User: The target is an ABM domain-containing protein.

Target sequence: MNHAIRVVAILQAKPGKAAELEAVLKAAVVPSRQEACCHEYTLHVDRENPGRFVFIETWSDMDAIERHRVTQHYGIMGAAAADLVQDKQVLLLNEVPGQ

Starting minibinder sequence: GRVERFIRFSKEAAEKAKAIIRKTRRELKEAQRNGASSEADVAQARSNYNIAKGWHSFMMDALKEAQAIRRRARARGGEDEQSQREFEDLLKLA

Predicted complex (target, then binder):
Amino acid sequence: MNHAIRVVAILQAKPGKAAELEAVLKAAVVPSRQEACCHEYTLHVDRENPGRFVFIETWSDMDAIERHRVTQHYGIMGAAAADLVQDKQVLLLNEVPGQ
Amino acid sequence: GRVERFIRFSKEAAEKAKAIIRKTRRELKEAQRNGASSEADVAQARSNYNIAKGWHSFMMDALKEAQAIRRRARARGGEDEQSQREFEDLLKLA
Repeated sequence: MNHAIRVVAILQAKPGKAAELEAVLKAAVVPSRQEACCHEYTLHVDRENPGRFVFIETWSDMDAIERHRVTQHYGIMGAAAADLVQDKQVLLLNEVPGQ
Repeated sequence: GRVERFIRFSKEAAEKAKAIIRKTRRELKEAQRNGASSEADVAQARSNYNIAKGWHSFMMDALKEAQAIRRRARARGGEDEQSQREFEDLLKLA
């Protein structure tokens, strides 16, 4: 029984680094959407905090997330973002049953 | 289990990154030796090489952590709920 997993990844840019962080994160969007088990991969910016970016993602299962984590586009993003991000929080979510 | 599979995936990704490092290093050396190369050509070749090294370093960090998770799990008798929690935390790293 496979249940899709929703991911919310919140990244706060360091002061003065928002534009650079946006470019780094945006470059991963199209390649991530092309992964076979990716159902959603969208990048957002907080309306009240222009340096806070949010990925909203949907994956078929944990195996899909494991494969995503080792892709070239993920590794390039991770390496480039390391010096640009002040804070990060990632939530892996199960949908509450019965909705 | 899942940690072991991720170690395999990470090793494969690291090998791909090494191949790209080798290719971009050759291209950078060629650009530096070629008297017709512009400063922009050399800078682009250097950027490509640095990007490949960054990817490899990122993958090696992930691999090292996964291997540490496996070592701790083996010391406890095999993969367990703690190793799965540690692994999920690893997957959350940018």

Expert: All structures and binding outcomes discussed here are computed, not measured.

User: The first step pairs Phe6Leu with Lys92Gln. The binder's Phe6, in helix 1, rests against target Arg69 and Val70, and its Lys92, in helix 3, lies on target Val90 and Leu92. What happens?

Expert: Predicted binding is greatly reduced, so the starting design remains the baseline. Leu6 only grazes Val70, and Gln92 keeps Val90 but not Leu92. Binder Arg2 also loses its salt bridge to target Glu66, and binder Leu90 its backbone hydrogen bond to Arg69. Packing seems to loosen at both sites, and either mutation could be responsible.

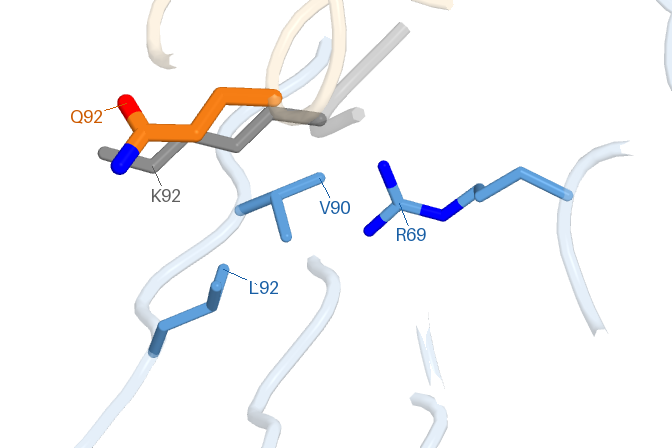
Lys92Gln with target Arg69, Val90 and Leu92; close-ups show the old side chain in gray, the new one in orange and target residues in blue. Dashes in these pictures mark polar contacts in a single prediction; the discussion ignores those that don't recur across predictions.

User: What about Lys16Arg, in helix 1, where the lysine has no lasting contact with the target?

Expert: Predicted binding is essentially unchanged, and the baseline keeps lysine. Arg16 just brushes target Val70, so exchanging positive side chains at this fringe position probably matters little.

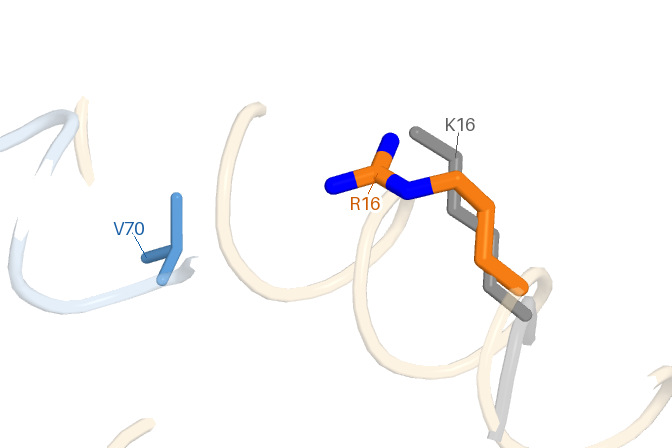
Lys16Arg beside target Val70.

User: Next, Ala62Val comes with Lys92Gln. Ala62, in binder helix 2, lightly touches target Arg69, while Lys92 lies on the target's strand residues Val90 and Leu92.

Expert: This is a much poorer predicted binder, and neither mutation is kept. Both new residues make the same contacts as the old ones, and binder Phe6 adds target Glu66, so the contacts do not explain the drop. Lys92Gln is a suspect because it also appears in the first step, but neither step isolates it.

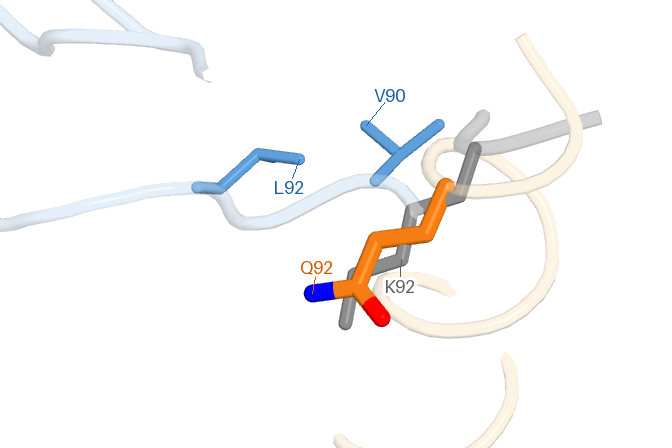
Lys92Gln with target Val90 and Leu92.

User: The binder's Arg2, early in helix 1, forms a salt bridge with target Glu66. How does Arg2Ile fare?

Expert: It underperforms in silico, so arginine stays. Ile2 lies against target Met62 and Glu66, and binder Phe6 and Phe9 gain contact with Glu66, while binder Leu91 loses it and binder Lys92 leaves target Leu92. The added packing probably cannot make up for the missing charge pair.

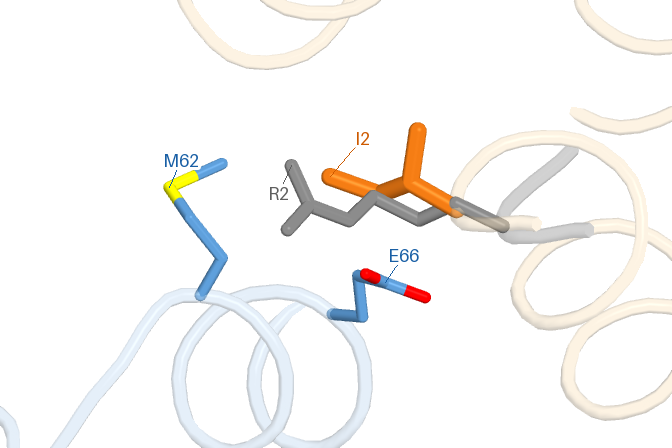
Arg2Ile with target Met62 and Glu66.

User: Now take Phe58Ser with Met59Val, both in helix 2. Phe58 spreads over target Arg69, Tyr74, Gly75, Gly78 and Ala79, and Met59 meets target Val70.

Expert: Together they are expected to hurt, and the baseline stands. Ser58 only skims Arg69, and Val59 has no stable contact. Binder Phe9 trades Val70 for target Glu66, and binder Trp55 picks up target Thr71. Thinner coverage of Val70 may be the cost, though the two mutations cannot be judged separately.

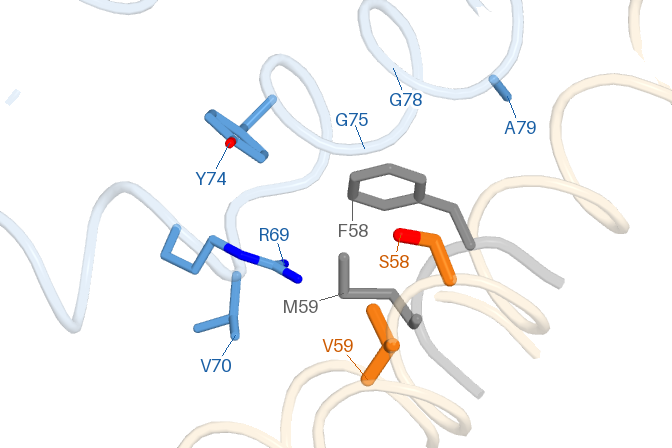
Phe58Ser and Met59Val with target Arg69, Val70, Tyr74, Gly75, Gly78 and Ala79.

User: And Phe58Asn alone, replacing the ring that covers that same stretch of the target?

Expert: Predicted binding is improved, and this becomes the baseline. Asn58 makes only glancing contact with target Gly78 and Ala79. Elsewhere, binder Ile51 gains target Ala80 and binder Glu88 gains target Met62, although binder Met59 eases off Val70. Glycines leave the target's helical backbone exposed, and a compact polar residue may fit beside it more comfortably than a ring, letting other positions settle in.

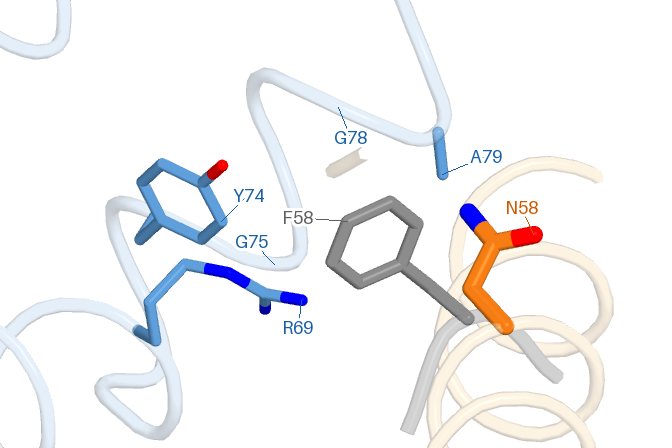
Phe58Asn with target Arg69, Tyr74, Gly75, Gly78 and Ala79.

User: The next step combines Glu65Arg and Lys92Phe. The binder's Glu65, in helix 2, has no regular partner on the target, and its Lys92 still lies on Val90 and Leu92.

Expert: The result is a poorer predicted binder and is set aside. Arg65 finds no partner either, while Phe92 reaches target Ile65 and Arg69 as well as Val90 and Leu92. However, binder Arg2 loses a salt bridge to target Asp63, and binder Ala94 a backbone hydrogen bond to target Tyr74. The ring may gain its packing at the expense of polar contacts, but the charge reversal could also contribute.

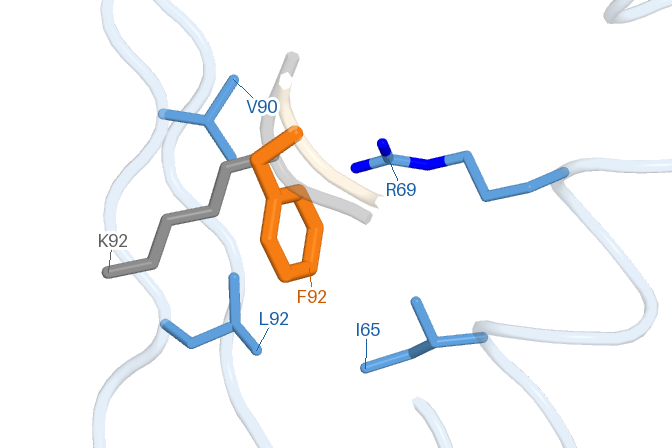
Lys92Phe with target Ile65, Arg69, Val90 and Leu92.

User: What does Phe9Leu do? This helix 1 ring leans on target Arg67 and Val70.

Expert: It outperforms the baseline in silico and is carried forward with Asn58. Leu9 keeps Val70 and gives up Arg67, while binder Arg5 now presses against target Asp63. Leucine may supply enough hydrophobic surface for the valine while leaving helix 1 room to sit more snugly.

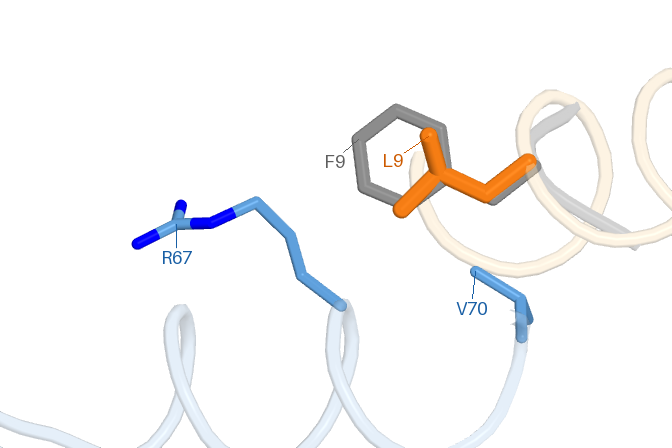
Phe9Leu with target Arg67 and Val70.

User: Suppose Leu9Phe is combined with Ala13Ile. Leu9 and Ala13, a turn apart on binder helix 1, both touch target Val70.

Expert: Predicted binding is sharply reduced, so Leu9 and Ala13 remain. Ile13 contacts Val70, but Phe9 hardly reaches it. Binder Arg5 loses its packing against target Asp63, though it also escapes the nearby positive charge of target Arg67. Two larger side chains may crowd each other around the same valine.

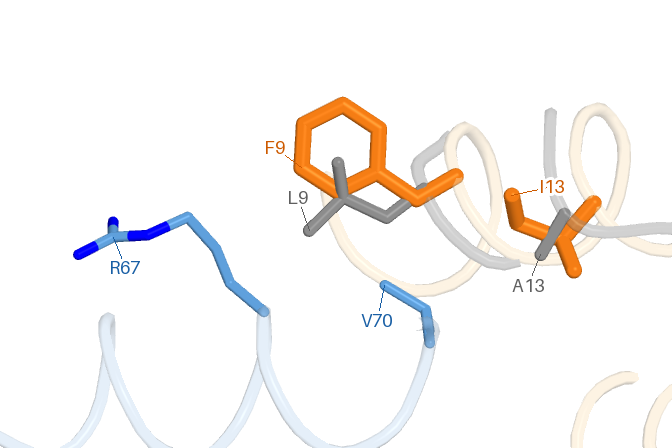
Leu9Phe and Ala13Ile with target Arg67 and Val70.

User: How about Phe6Val with Met59Ile? In the baseline, binder Phe6 sits against target Val70, and binder Met59 just brushes Arg69 and Val70.

Expert: The pair underperforms in silico and is dropped. Val6 contacts target Glu66 instead of Val70, and Ile59 makes no lasting contact. Uncovering Val70 is a plausible cause. Both new residues also branch close to the backbone, which helices tend to disfavor, so either could be at fault.

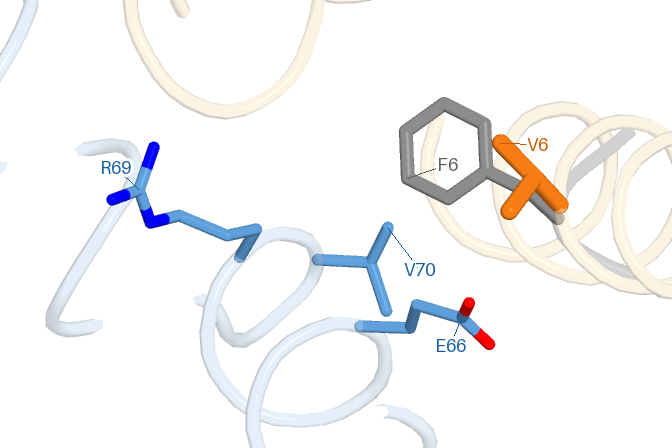
Phe6Val with target Glu66, Arg69 and Val70.

User: In binder helix 3, Phe87 lies against target Glu66. What follows from Phe87Ser?

Expert: Predicted binding stays about level, and the baseline keeps Phe87. Ser87 no longer engages the target, but binder Phe6 and Leu9 both pick up Glu66, which may compensate for the missing ring.

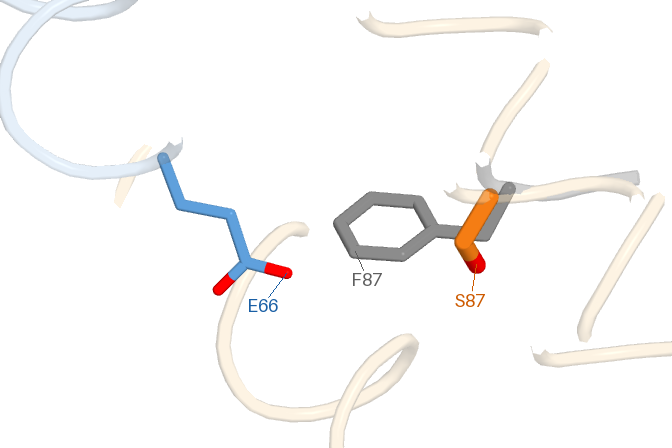
Phe87Ser with target Glu66.

User: What about Ala13Ile by itself, at the helix 1 alanine that touches target Val70?

Expert: It is expected to hurt, so alanine stays. Ile13 still meets Val70, and the contacts offer no clear explanation. The space may simply suit a methyl group better than a branched side chain. This mutation probably accounts for part of the larger loss seen when it accompanies Leu9Phe.

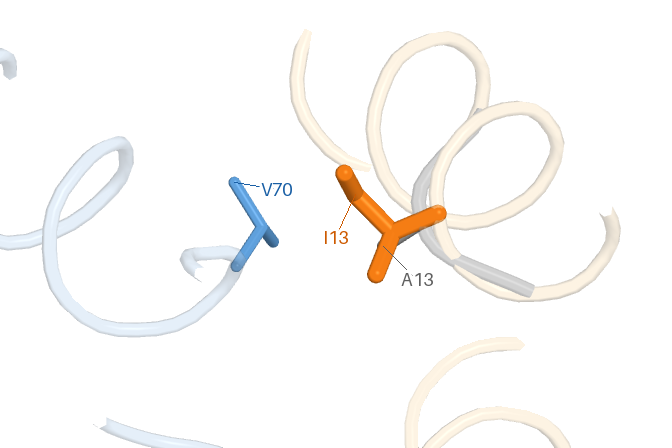
Ala13Ile with target Val70.

User: Next come Ile20Leu and Ala94Met. Ile20, in helix 1, grazes target Gln72. Ala94, in the binder's terminal loop, makes a backbone hydrogen bond to target Tyr74.

Expert: This is a better predicted binder, and both mutations join the baseline. Leu20 rests on target Ile76. Met94 keeps the bond to Tyr74, adds a backbone hydrogen bond to target Lys88 and lies along target Arg69. Its long, flexible side chain may help seat the binder's tail, while leucine adds hydrophobic contact elsewhere, but this step does not separate their effects.

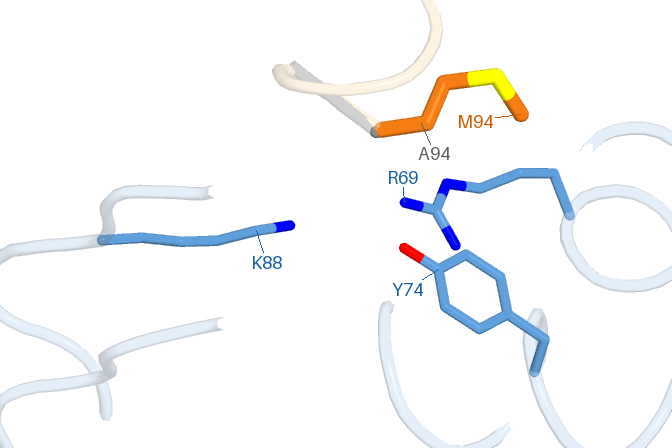
Ala94Met with target Arg69, Tyr74 and Lys88.

User: Binder Phe87 still sits against target Glu66. What happens with Phe87Leu?

Expert: There is no appreciable change in predicted binding, so the baseline holds. Leu87 only skims Glu66, and binder Phe6 again gains contact with it. Taken with the serine variant, this suggests that position 87 does not need a ring.

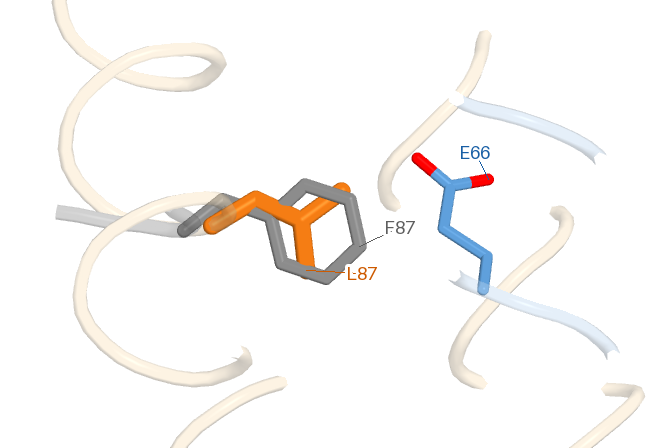
Phe87Leu with target Glu66.

User: And Leu20Asn, at the helix 1 leucine that rests on target Ile76?

Expert: Predicted binding is about the same, and Leu20 is retained. Asn20 lightly touches target Gln72 and Ile76, while binder Trp55 takes up the packing on Ile76. Leucine thus seems dispensable here, which hints, without proving it, that Ala94Met supplies much of the earlier pair's gain.

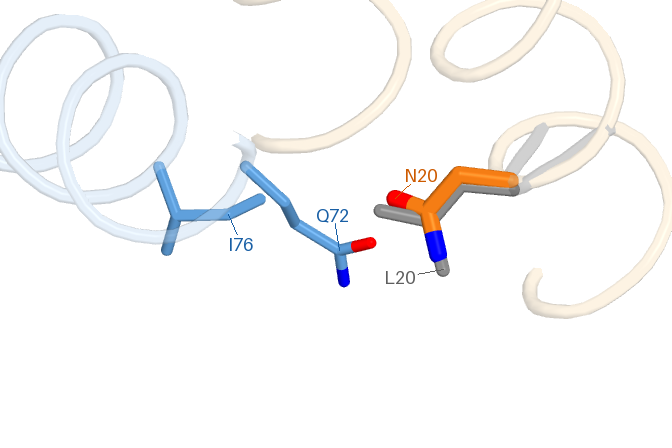
Leu20Asn with target Gln72 and Ile76.

User: Back in helix 2, binder Asn58 makes faint contact with target Gly78 and Ala79. How does Asn58Tyr do?

Expert: Predicted binding is reduced, and asparagine stays. Tyr58 covers target Tyr74, Gly75, Gly78 and Ala79, while binder Trp55 gains target Thr71 and binder Met59 gains Val70. Yet binder Leu20 comes off target Ile76, and binder Ile51 off target Ala80. The ring may act as a wedge, making contacts of its own while holding another part of the binder away.

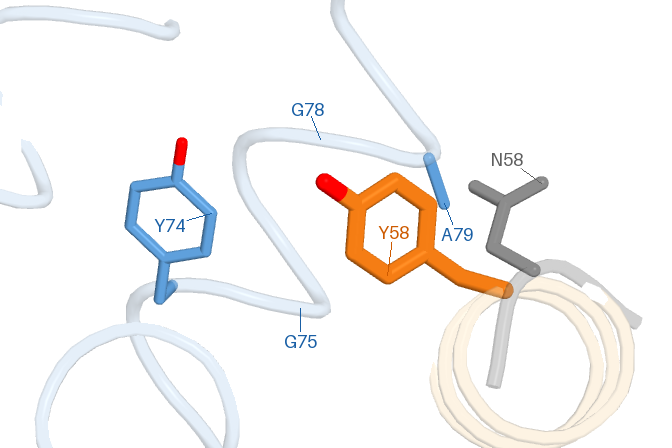
Asn58Tyr with target Tyr74, Gly75, Gly78 and Ala79.

User: What of Asn58Trp, starting from the same light touch on Gly78 and Ala79?

Expert: It is a poorer predicted binder than the baseline and is not kept. Trp58 spans target Arg69, Tyr74, Gly75, Gly78 and Ala79, and binder Met59 gains Val70, but the same contacts with Ile76 and Ala80 disappear. Phenylalanine, tyrosine and tryptophan all trail asparagine, which supports the inference that aromatic bulk fits badly here despite touching more of the target.

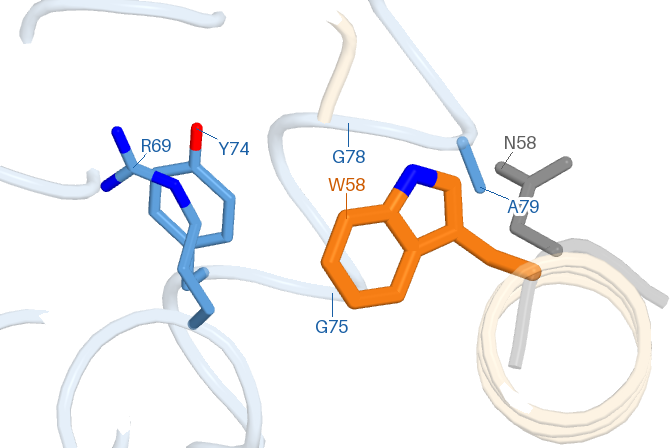
Asn58Trp with target Arg69, Tyr74, Gly75, Gly78 and Ala79.

User: Which design is best overall, and what does this target want from a binder?

Expert: The best carries Phe9Leu, Ile20Leu, Phe58Asn and Ala94Met. It is a far better predicted binder than the starting design, and its interface is modelled with confidence.

Final sequence: GRVERFIRLSKEAAEKAKALIRKTRRELKEAQRNGASSEADVAQARSNYNIAKGWHSNMMDALKEAQAIRRRARARGGEDEQSQREFEDLLKLM

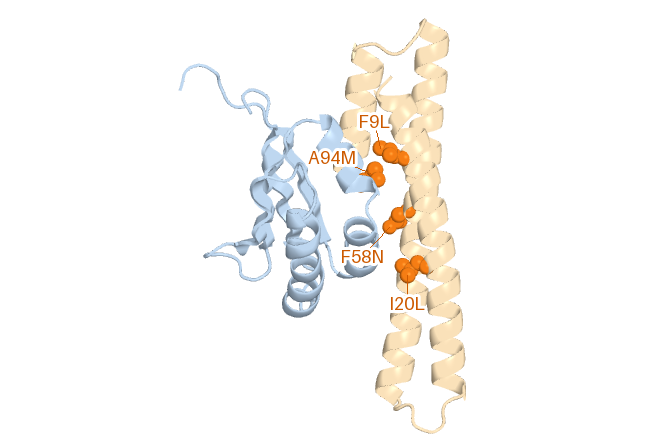
The whole final complex, with the target in pale blue, the binder in pale orange and side chains that differ from the start as orange spheres.

The predictions favor a well-fitted hydrophobic cluster around target Val70, made of binder Phe6, a medium-sized Leu9 and a small Ala13. Beside it they favor positive charge, with binder Arg2 pairing with target Glu66 and binder Arg5 with both Asp63 and Glu66.

On helix 2, they favor compact, polar asparagine at position 58. Binder Ile51 covers target Ile76 and Ala80, and binder Trp55 covers target Gln72 and Gly75, though neither position is varied. At the binder's far end, Leu91 and Met94 meet target Arg69, Met94 makes backbone hydrogen bonds to target Tyr74 and Lys88, and Lys92 lies across target Val90 and Leu92. Binder positions 20 and 87 are more forgiving and tolerate small polar residues.

The predictions argue against aromatic rings at binder position 58, phenylalanine at 9, and isoleucine at 2 or 13. Replacing Phe6, Met59 or Lys92 also looks risky, although that evidence comes only from paired mutations.